# Changes to a minibinder against thioredoxin

The target was thioredoxin from a Bacteroidales bacterium.

Target sequence: MGGILRKKSIFSLIVIFSVLVSNARELGKKNKYIHPTIESDSVFQNAILLQRYVVVDFWAVWCKPCQLFLPEYEEIAKKFYKKVGFYKLDIDKCQATAQEYDVKMIPVIIIFKNGKEAKRYVGLTAKERIMFDLEEIMKMK

Starting binder: MDEELKRQFQAAAERIVAKMPVDPDMTDEDRSEAASNNFERLYKGKFESEEEYEENKRFVIEAMKRLHREKLRRLAAA

Predicted starting complex, target first:
Amino acid sequence: MGGILRKKSIFSLIVIFSVLVSNARELGKKNKYIHPTIESDSVFQNAILLQRYVVVDFWAVWCKPCQLFLPEYEEIAKKFYKKVGFYKLDIDKCQATAQEYDVKMIPVIIIFKNGKEAKRYVGLTAKERIMFDLEEIMKMK
Amino acid sequence: MDEELKRQFQAAAERIVAKMPVDPDMTDEDRSEAASNNFERLYKGKFESEEEYEENKRFVIEAMKRLHREKLRRLAAA
């Protein structure tokens, strides 16, 4: 993980950095407030690089509390979607990202501002707390 | 700075900005911060020297800022 990379390894990281996001616009067509589930580490990296505010719900198909939270996550997204990118991330398919952010137990919600973690919630958290924190983060310069 | 690495970073930045929607509300400061945070996350400790790290980071930040602004300007003109 750490250590000095050779030029070829740096080139590999550059390719990963630039990998084109697959067209997922038809996935989850019935939810216009939340983007399709992130299933690759490069899609995650591009999302937080190109949007000022991003919220990611780290989940897995086997996670019952994650499924129970989805309606509340949708309510949060409905309120903020014009200014904030809302995503879900499948930790079984994005293991490097889950490891990087030390996501051990799910659900985990992370708010990113300009690509940097601003706030995280481990376990079920009331939507009102997340909404309040989003408004406070968006007011800060 | 390694010229081949510079060309690869430039090409990667071009592909990202061309293919992804860009947030029109981001300022140059936001773009610099996002690019800096992303570069640090991916490449901190990956270069042989702090000088090399900083040179490459500055290059990528300026490339991302320039490409992002150029795309927004083209969209506004269309």
């Amino acid at each position: 993980m750490g250590g000095i990379l050779r030029k070829k390894s740096i080139f590999s990281l550059i390719v990963i950095f630039s990998v084109l996001v697959s067209n997922a616009r038809e996935l989850g067509k019935k939810n216009k407030y939340i983007h399709p589930t992130i299933e690759s580490d490069s899609v995650f990296q591009n999302a937080i690089l190109l949007q000022r505010y991003v919220v990611v719900d780290f989940w897995a198909v086997w996670c019952k509390p994650c499924q129970l939270f989805l309606p509340e996550y949708e309510e949060i997204a409905k309120k903020f979607y014009k200014k904030v990118g809302f995503y879900k991330l499948d930790i079984d398919k994005c293991q490097a990202t889950a490891q990087e952010y030390d996501v051990k137990m799910i659900p985990v919600i992370i708010i990113f501002k300009n690509g940097k973690e601003a706030k995280r919630y481990v376990g079920l958290t009331a939507k009102e707390r997340i909404m309040f924190d989003l408004e406070e983060i968006m007011k800060m310069k | 700075m390694d010229e081949e690495l510079k060309r690869q970073f430039q090409a990667a930045a071009e592909r990202i900005v061309a293919k992804m929607p860009v947030d029109p509300d981001m300022t140059d400061e936001d773009r610099s911060e996002a690019a800096s945070n992303n570069f640090e996350r991916l490449y901190k400790g990956k270069f042989e020297s702090e000088e090399e790290y900083e040179e490459n980071k500055r290059f990528v930040i300026e490339a991302m800022k320039r490409l992002h602004r150029e795309k927004l300007r083209r969209l506004a003109a269309a």

All structures and binding outcomes here were predicted by computation, and none was measured.

Trial 1. A34S+M64F was flagged as a possible gain in predicted affinity. In binder helix 2, A34 had simply rested against target N114. Serine kept that contact, met target L49 and hydrogen-bonded to the backbone of I48 and L49, plausibly satisfying polar groups that alanine could not. In helix 3, F64 covered target L50 as well as L49. Either change could have been responsible, and both entered the template, the best design so far.

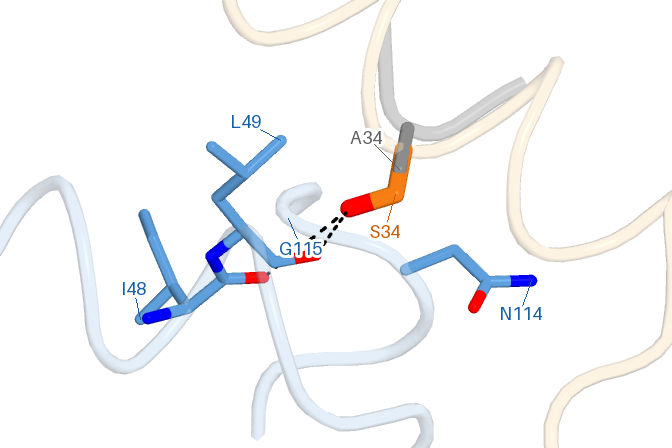
A34S beside target I48, L49, N114 and G115, with the old side chain gray, the new one orange and target residues blue. Here and below, any dashes link polar atoms that lie close in one sampled model; the text counts only contacts that most of the models share.

Trial 2. With I16M+D23H+M26S in place, predicted binding was far weaker than for the template. Binder I16 had lain against target N46 and L50, while loop residues D23 and M26 had held target L50 through R52 by hydrogen bonds and packing. The variant could not be placed reliably, so damage to that grip was only an inference.

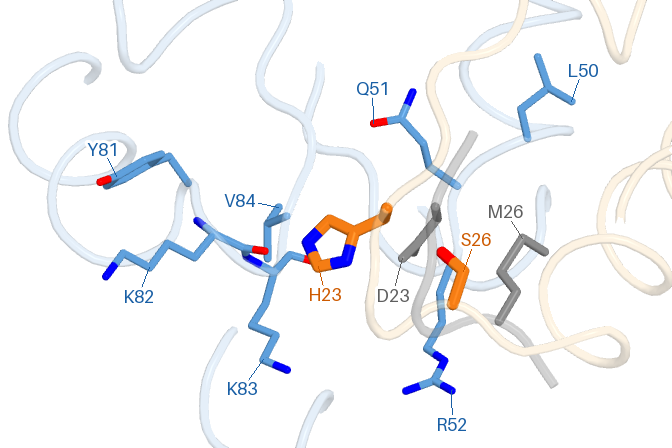
D23H+M26S overlaid on the template's pose, near target L50, Q51, R52 and K83.

Trial 3. M20G+T27D+L42Q yielded a binder predicted to be tighter, and it became the template. G20 gave up most of methionine's contact with target N46 and L50, Q42 left target F17, and the new loop carboxylate of D27 paired with target K141. The binder shifted, bringing its P21 onto target L50 and Q51, although its D23 and F64 lost their contacts with L50 and its R41 stopped packing against target E100. No single change could be credited.

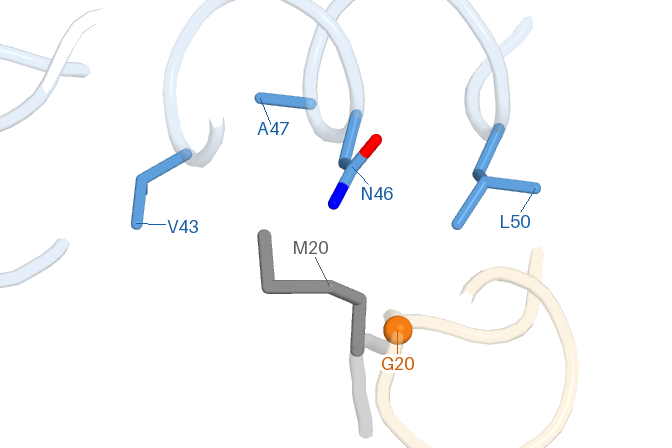
M20G beside target V43, N46, A47 and L50.

Trial 4. Binding after M26A+N37Q was predicted to be sharply reduced. Binder M26 had lain along target Q51 and R52, and binder N37 had hydrogen-bonded to the backbone of target N114. Alanine may have been too short for the first job, or glutamine too long for the second, but no trustworthy pose emerged.

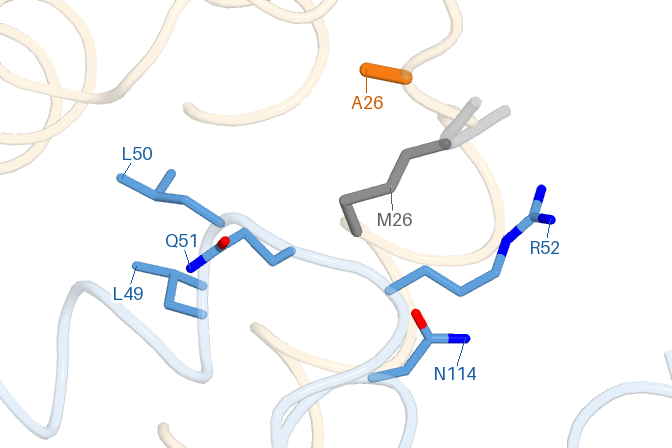
M26A overlaid on the template's pose, near target Q51, R52 and N114.

Trial 5. The expected effect of D27N was that binding got neither stronger nor weaker, so the template kept D27. The neutral amide lost the salt bridge to target K141, while binder F64 regained target L50. This suggested that the bridge was dispensable, unless the recovered packing had offset its loss.

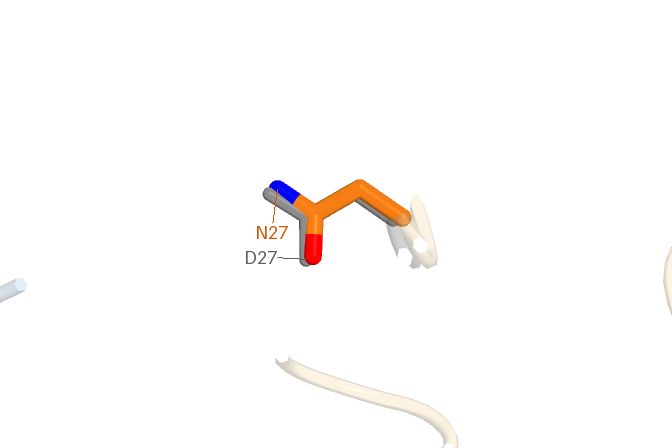
D27N with the template overlaid on the new pose and no target residue near enough to draw.

Trial 6. D23E probably impaired binding, according to the prediction. Glutamate still touched target Q51 but lost the hydrogen bond to the backbone of R52. Since the charge was the same, the extra methylene had presumably carried the carboxylate out of position. New contacts from binder L5 and F47 to target I10 did not compensate.

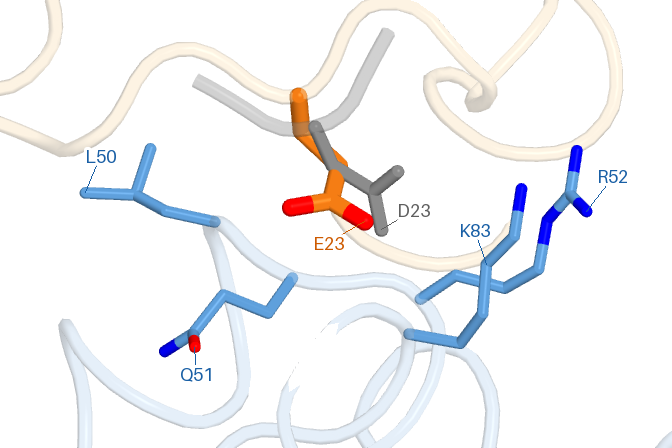
D23E near target L50, Q51, R52 and K83, with the template overlaid on the new pose.

Trial 7. D23E+S34Y+H68L was flagged as a possible large loss of predicted affinity, and it gave no dependable pose. Binder H68 had only grazed target L50, and D23E had already been unfavorable alone. Tyrosine may have added a steric problem, putting a ring where the small S34 had bonded to the backbone of target I48 and L49.

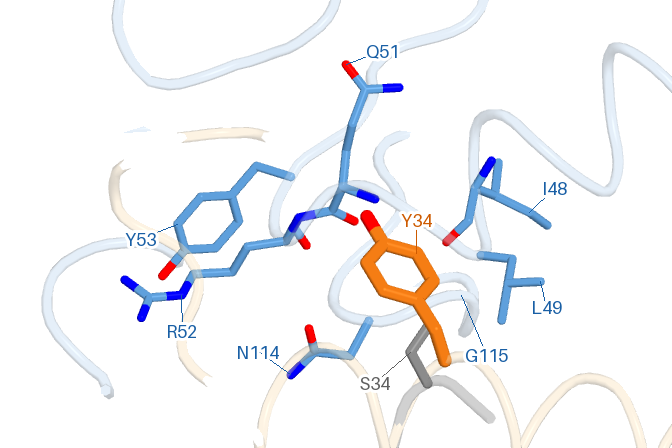
S34Y overlaid on the template's pose, among target I48, L49, Y53 and N114.

Trial 8. With E33N+A35L in helix 2, modelled binding was far weaker than for the template. The shorter N33 still touched target N114 but no longer hydrogen-bonded to it, while L35 pressed on target L49, which alanine had scarcely reached. Binder R41 also left target I48. The lost bond or the added bulk may have unsettled the helix, despite new packing elsewhere against target I10, I14 and K83.

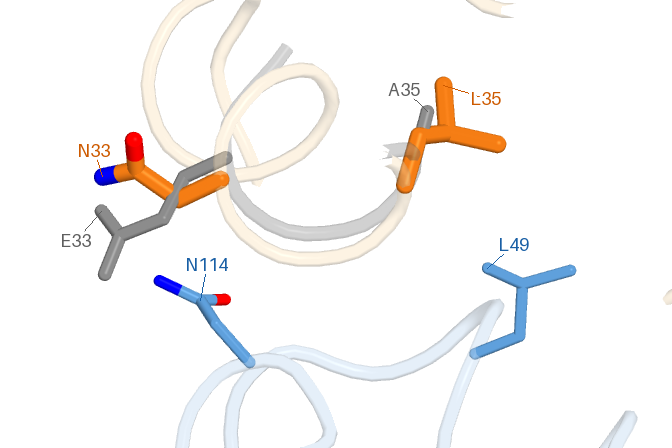
E33N+A35L beside target L49 and N114, with the template overlaid on the new pose.

Trial 9. P21I yielded a tighter binder in the prediction and was carried into the template. Isoleucine only brushed target H35, L50, Q51 and Y87, whereas proline had sat against L50 and Q51. The benefit therefore seemed indirect, perhaps from a less constrained loop. Around target L50, binder D23 recovered its backbone-to-backbone hydrogen bond, F64 packed again, and H68 gained a hydrogen bond to the main chain.

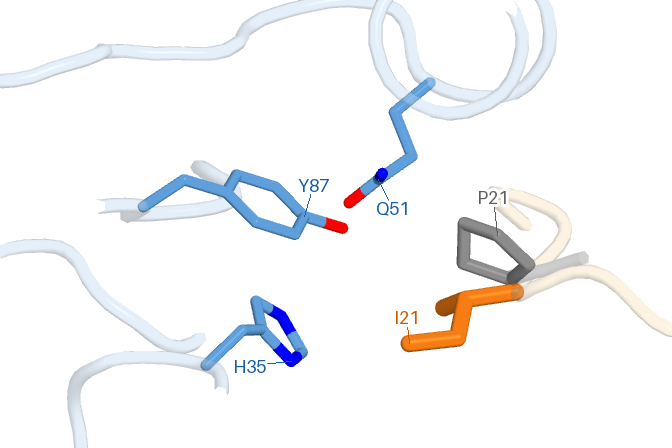
P21I near target H35, Q51 and Y87, with the earlier binder overlaid on the new pose.

Trial 10. Computed binding after K19S+V22F+E29D was tentatively reduced. None of these positions had contributed much contact, and the new residues merely skimmed the target, S19 and F22 at L50 and D29 at K141. The binder shifted and its I21 packed more closely, but its F64 and H68 lost their hold on target L50, which may have mattered more.

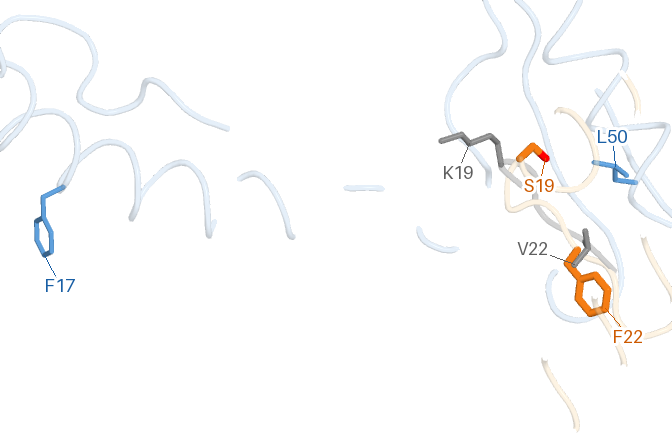
K19S+V22F beside target F17 and L50.

Trial 11. The likely effect of Q8I was that modelled binding stayed about the same, and Q8 was retained. In helix 1, glutamine had made glancing contact with target F11, whereas isoleucine settled against target I14. The hydrophobic pairing was chemically sensible but apparently added little here.

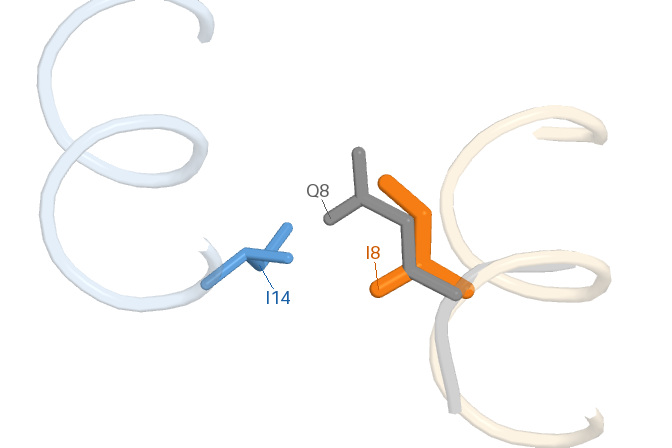
Q8I beside target I14, with the template overlaid on the new pose.

Trial 12. S34M was predicted to impair binding severely. Methionine still contacted target L49 and N114 but could not replace the hydroxyl's bonds to the backbone of I48 and L49. Binder I16 also left target N46 and L50, and the backbone bond to L50 passed from binder D23 to I21. As a lone change, this was the clearest sign that position 34 suited a small hydrogen-bonding side chain.

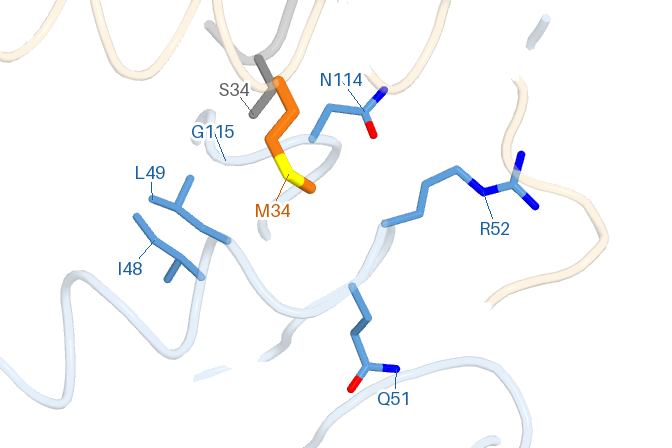
S34M among target I48, L49, R52 and N114.

Trial 13. K46R was flagged as possibly neutral for predicted affinity, and the template kept lysine. Neither side chain made a lasting target contact from this binder loop, and the positive charge was conserved, so the interface had little reason to respond.

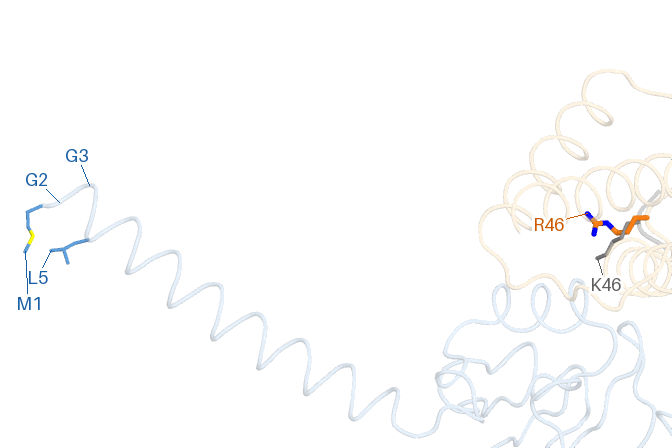
K46R near target M1, G2, G3 and L5.

Trial 14. With E4K+G20R+R41H in place, binding was computed to be far weaker than for the template. Binder K4 and R20 found no stable partner. H41 hydrogen-bonded to target Q45 and E100 but lacked arginine's reach to target I48 and the backbone of G115. The binder moved, losing the bonds from its D23 and H68 to target L50. Shortening residue 41 or replacing the flexible loop glycine could each have contributed.

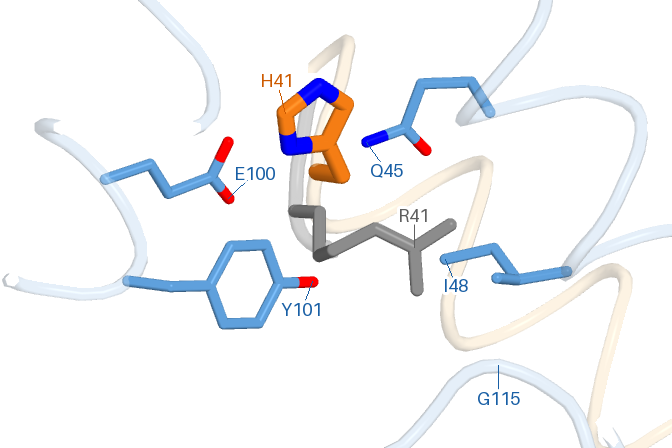
R41H among target Q45, I48, E100, Y101 and G115.

Trial 15. E4W yielded a binder predicted to be looser. Neither glutamate nor tryptophan engaged the target consistently from this site early in helix 1. The pose moved, but the contacts did not explain the loss.

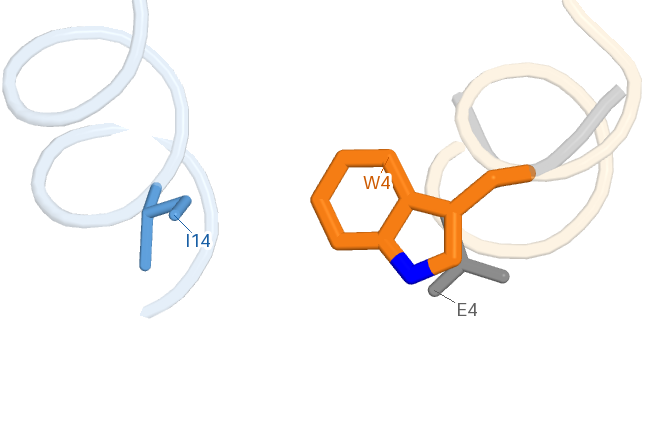
E4W near target I14, with the template overlaid on the new pose.

Trial 16. Binding after M26L+Q42R+E48S was predicted to be greatly reduced. The branched L26 lay against target L50 and R52 instead of Q51 and R52. Binder R42 lost faint contacts with target L13 and Q45, as did S48 with target I4. The binder shifted, gaining a salt bridge from its R41 to target E100 but losing the one from its D25 to target K83, along with some packing against target L50 and N114. A disturbed loop was a plausible cause, though M26L was never tried alone.

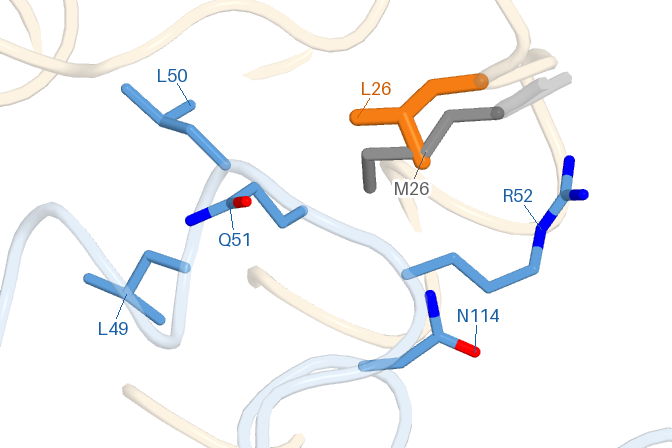
M26L beside target L49, L50, Q51, R52 and N114.

The best design was the template from trial 9, carrying M20G+P21I+T27D+A34S+L42Q+M64F. It was predicted to bind far better than the starting binder, with a confidently modelled interface.

Final binder: MDEELKRQFQAAAERIVAKGIVDPDMDDEDRSESASNNFERQYKGKFESEEEYEENKRFVIEAFKRLHREKLRRLAAA

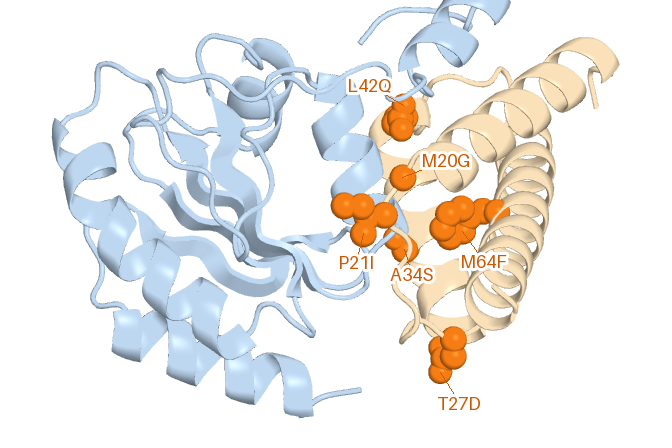
The whole final complex, with the target pale blue, the binder pale orange and side chains that differ from the start as orange spheres.

The predictions favored a binder that hydrogen-bonded to the target backbone between I48 and R52 and at N114 and G115, while covering target L49 and L50 with hydrophobic side chains such as binder I16 and F64. The firmest preferences in the binder, each isolated by a single change, were for a small hydroxyl-bearing serine over methionine at 34, the shorter aspartate over glutamate at 23, and isoleucine over proline at 21. Combined changes gave weaker support for a flexible methionine at 26, hydrogen-bonding E33 and N37, and a long arginine at 41. The binder's acidic D25 and D30 paired with target K83 and R52, respectively, but were never varied.

The predictions argued against bulk at binder position 34, tryptophan at 4, and changes that loosened the grip around target L50 once D23, F64 and H68 all held it. They were largely indifferent to the charge at binder position 27, extra hydrophobic contact at 8 and a conservative swap at 46.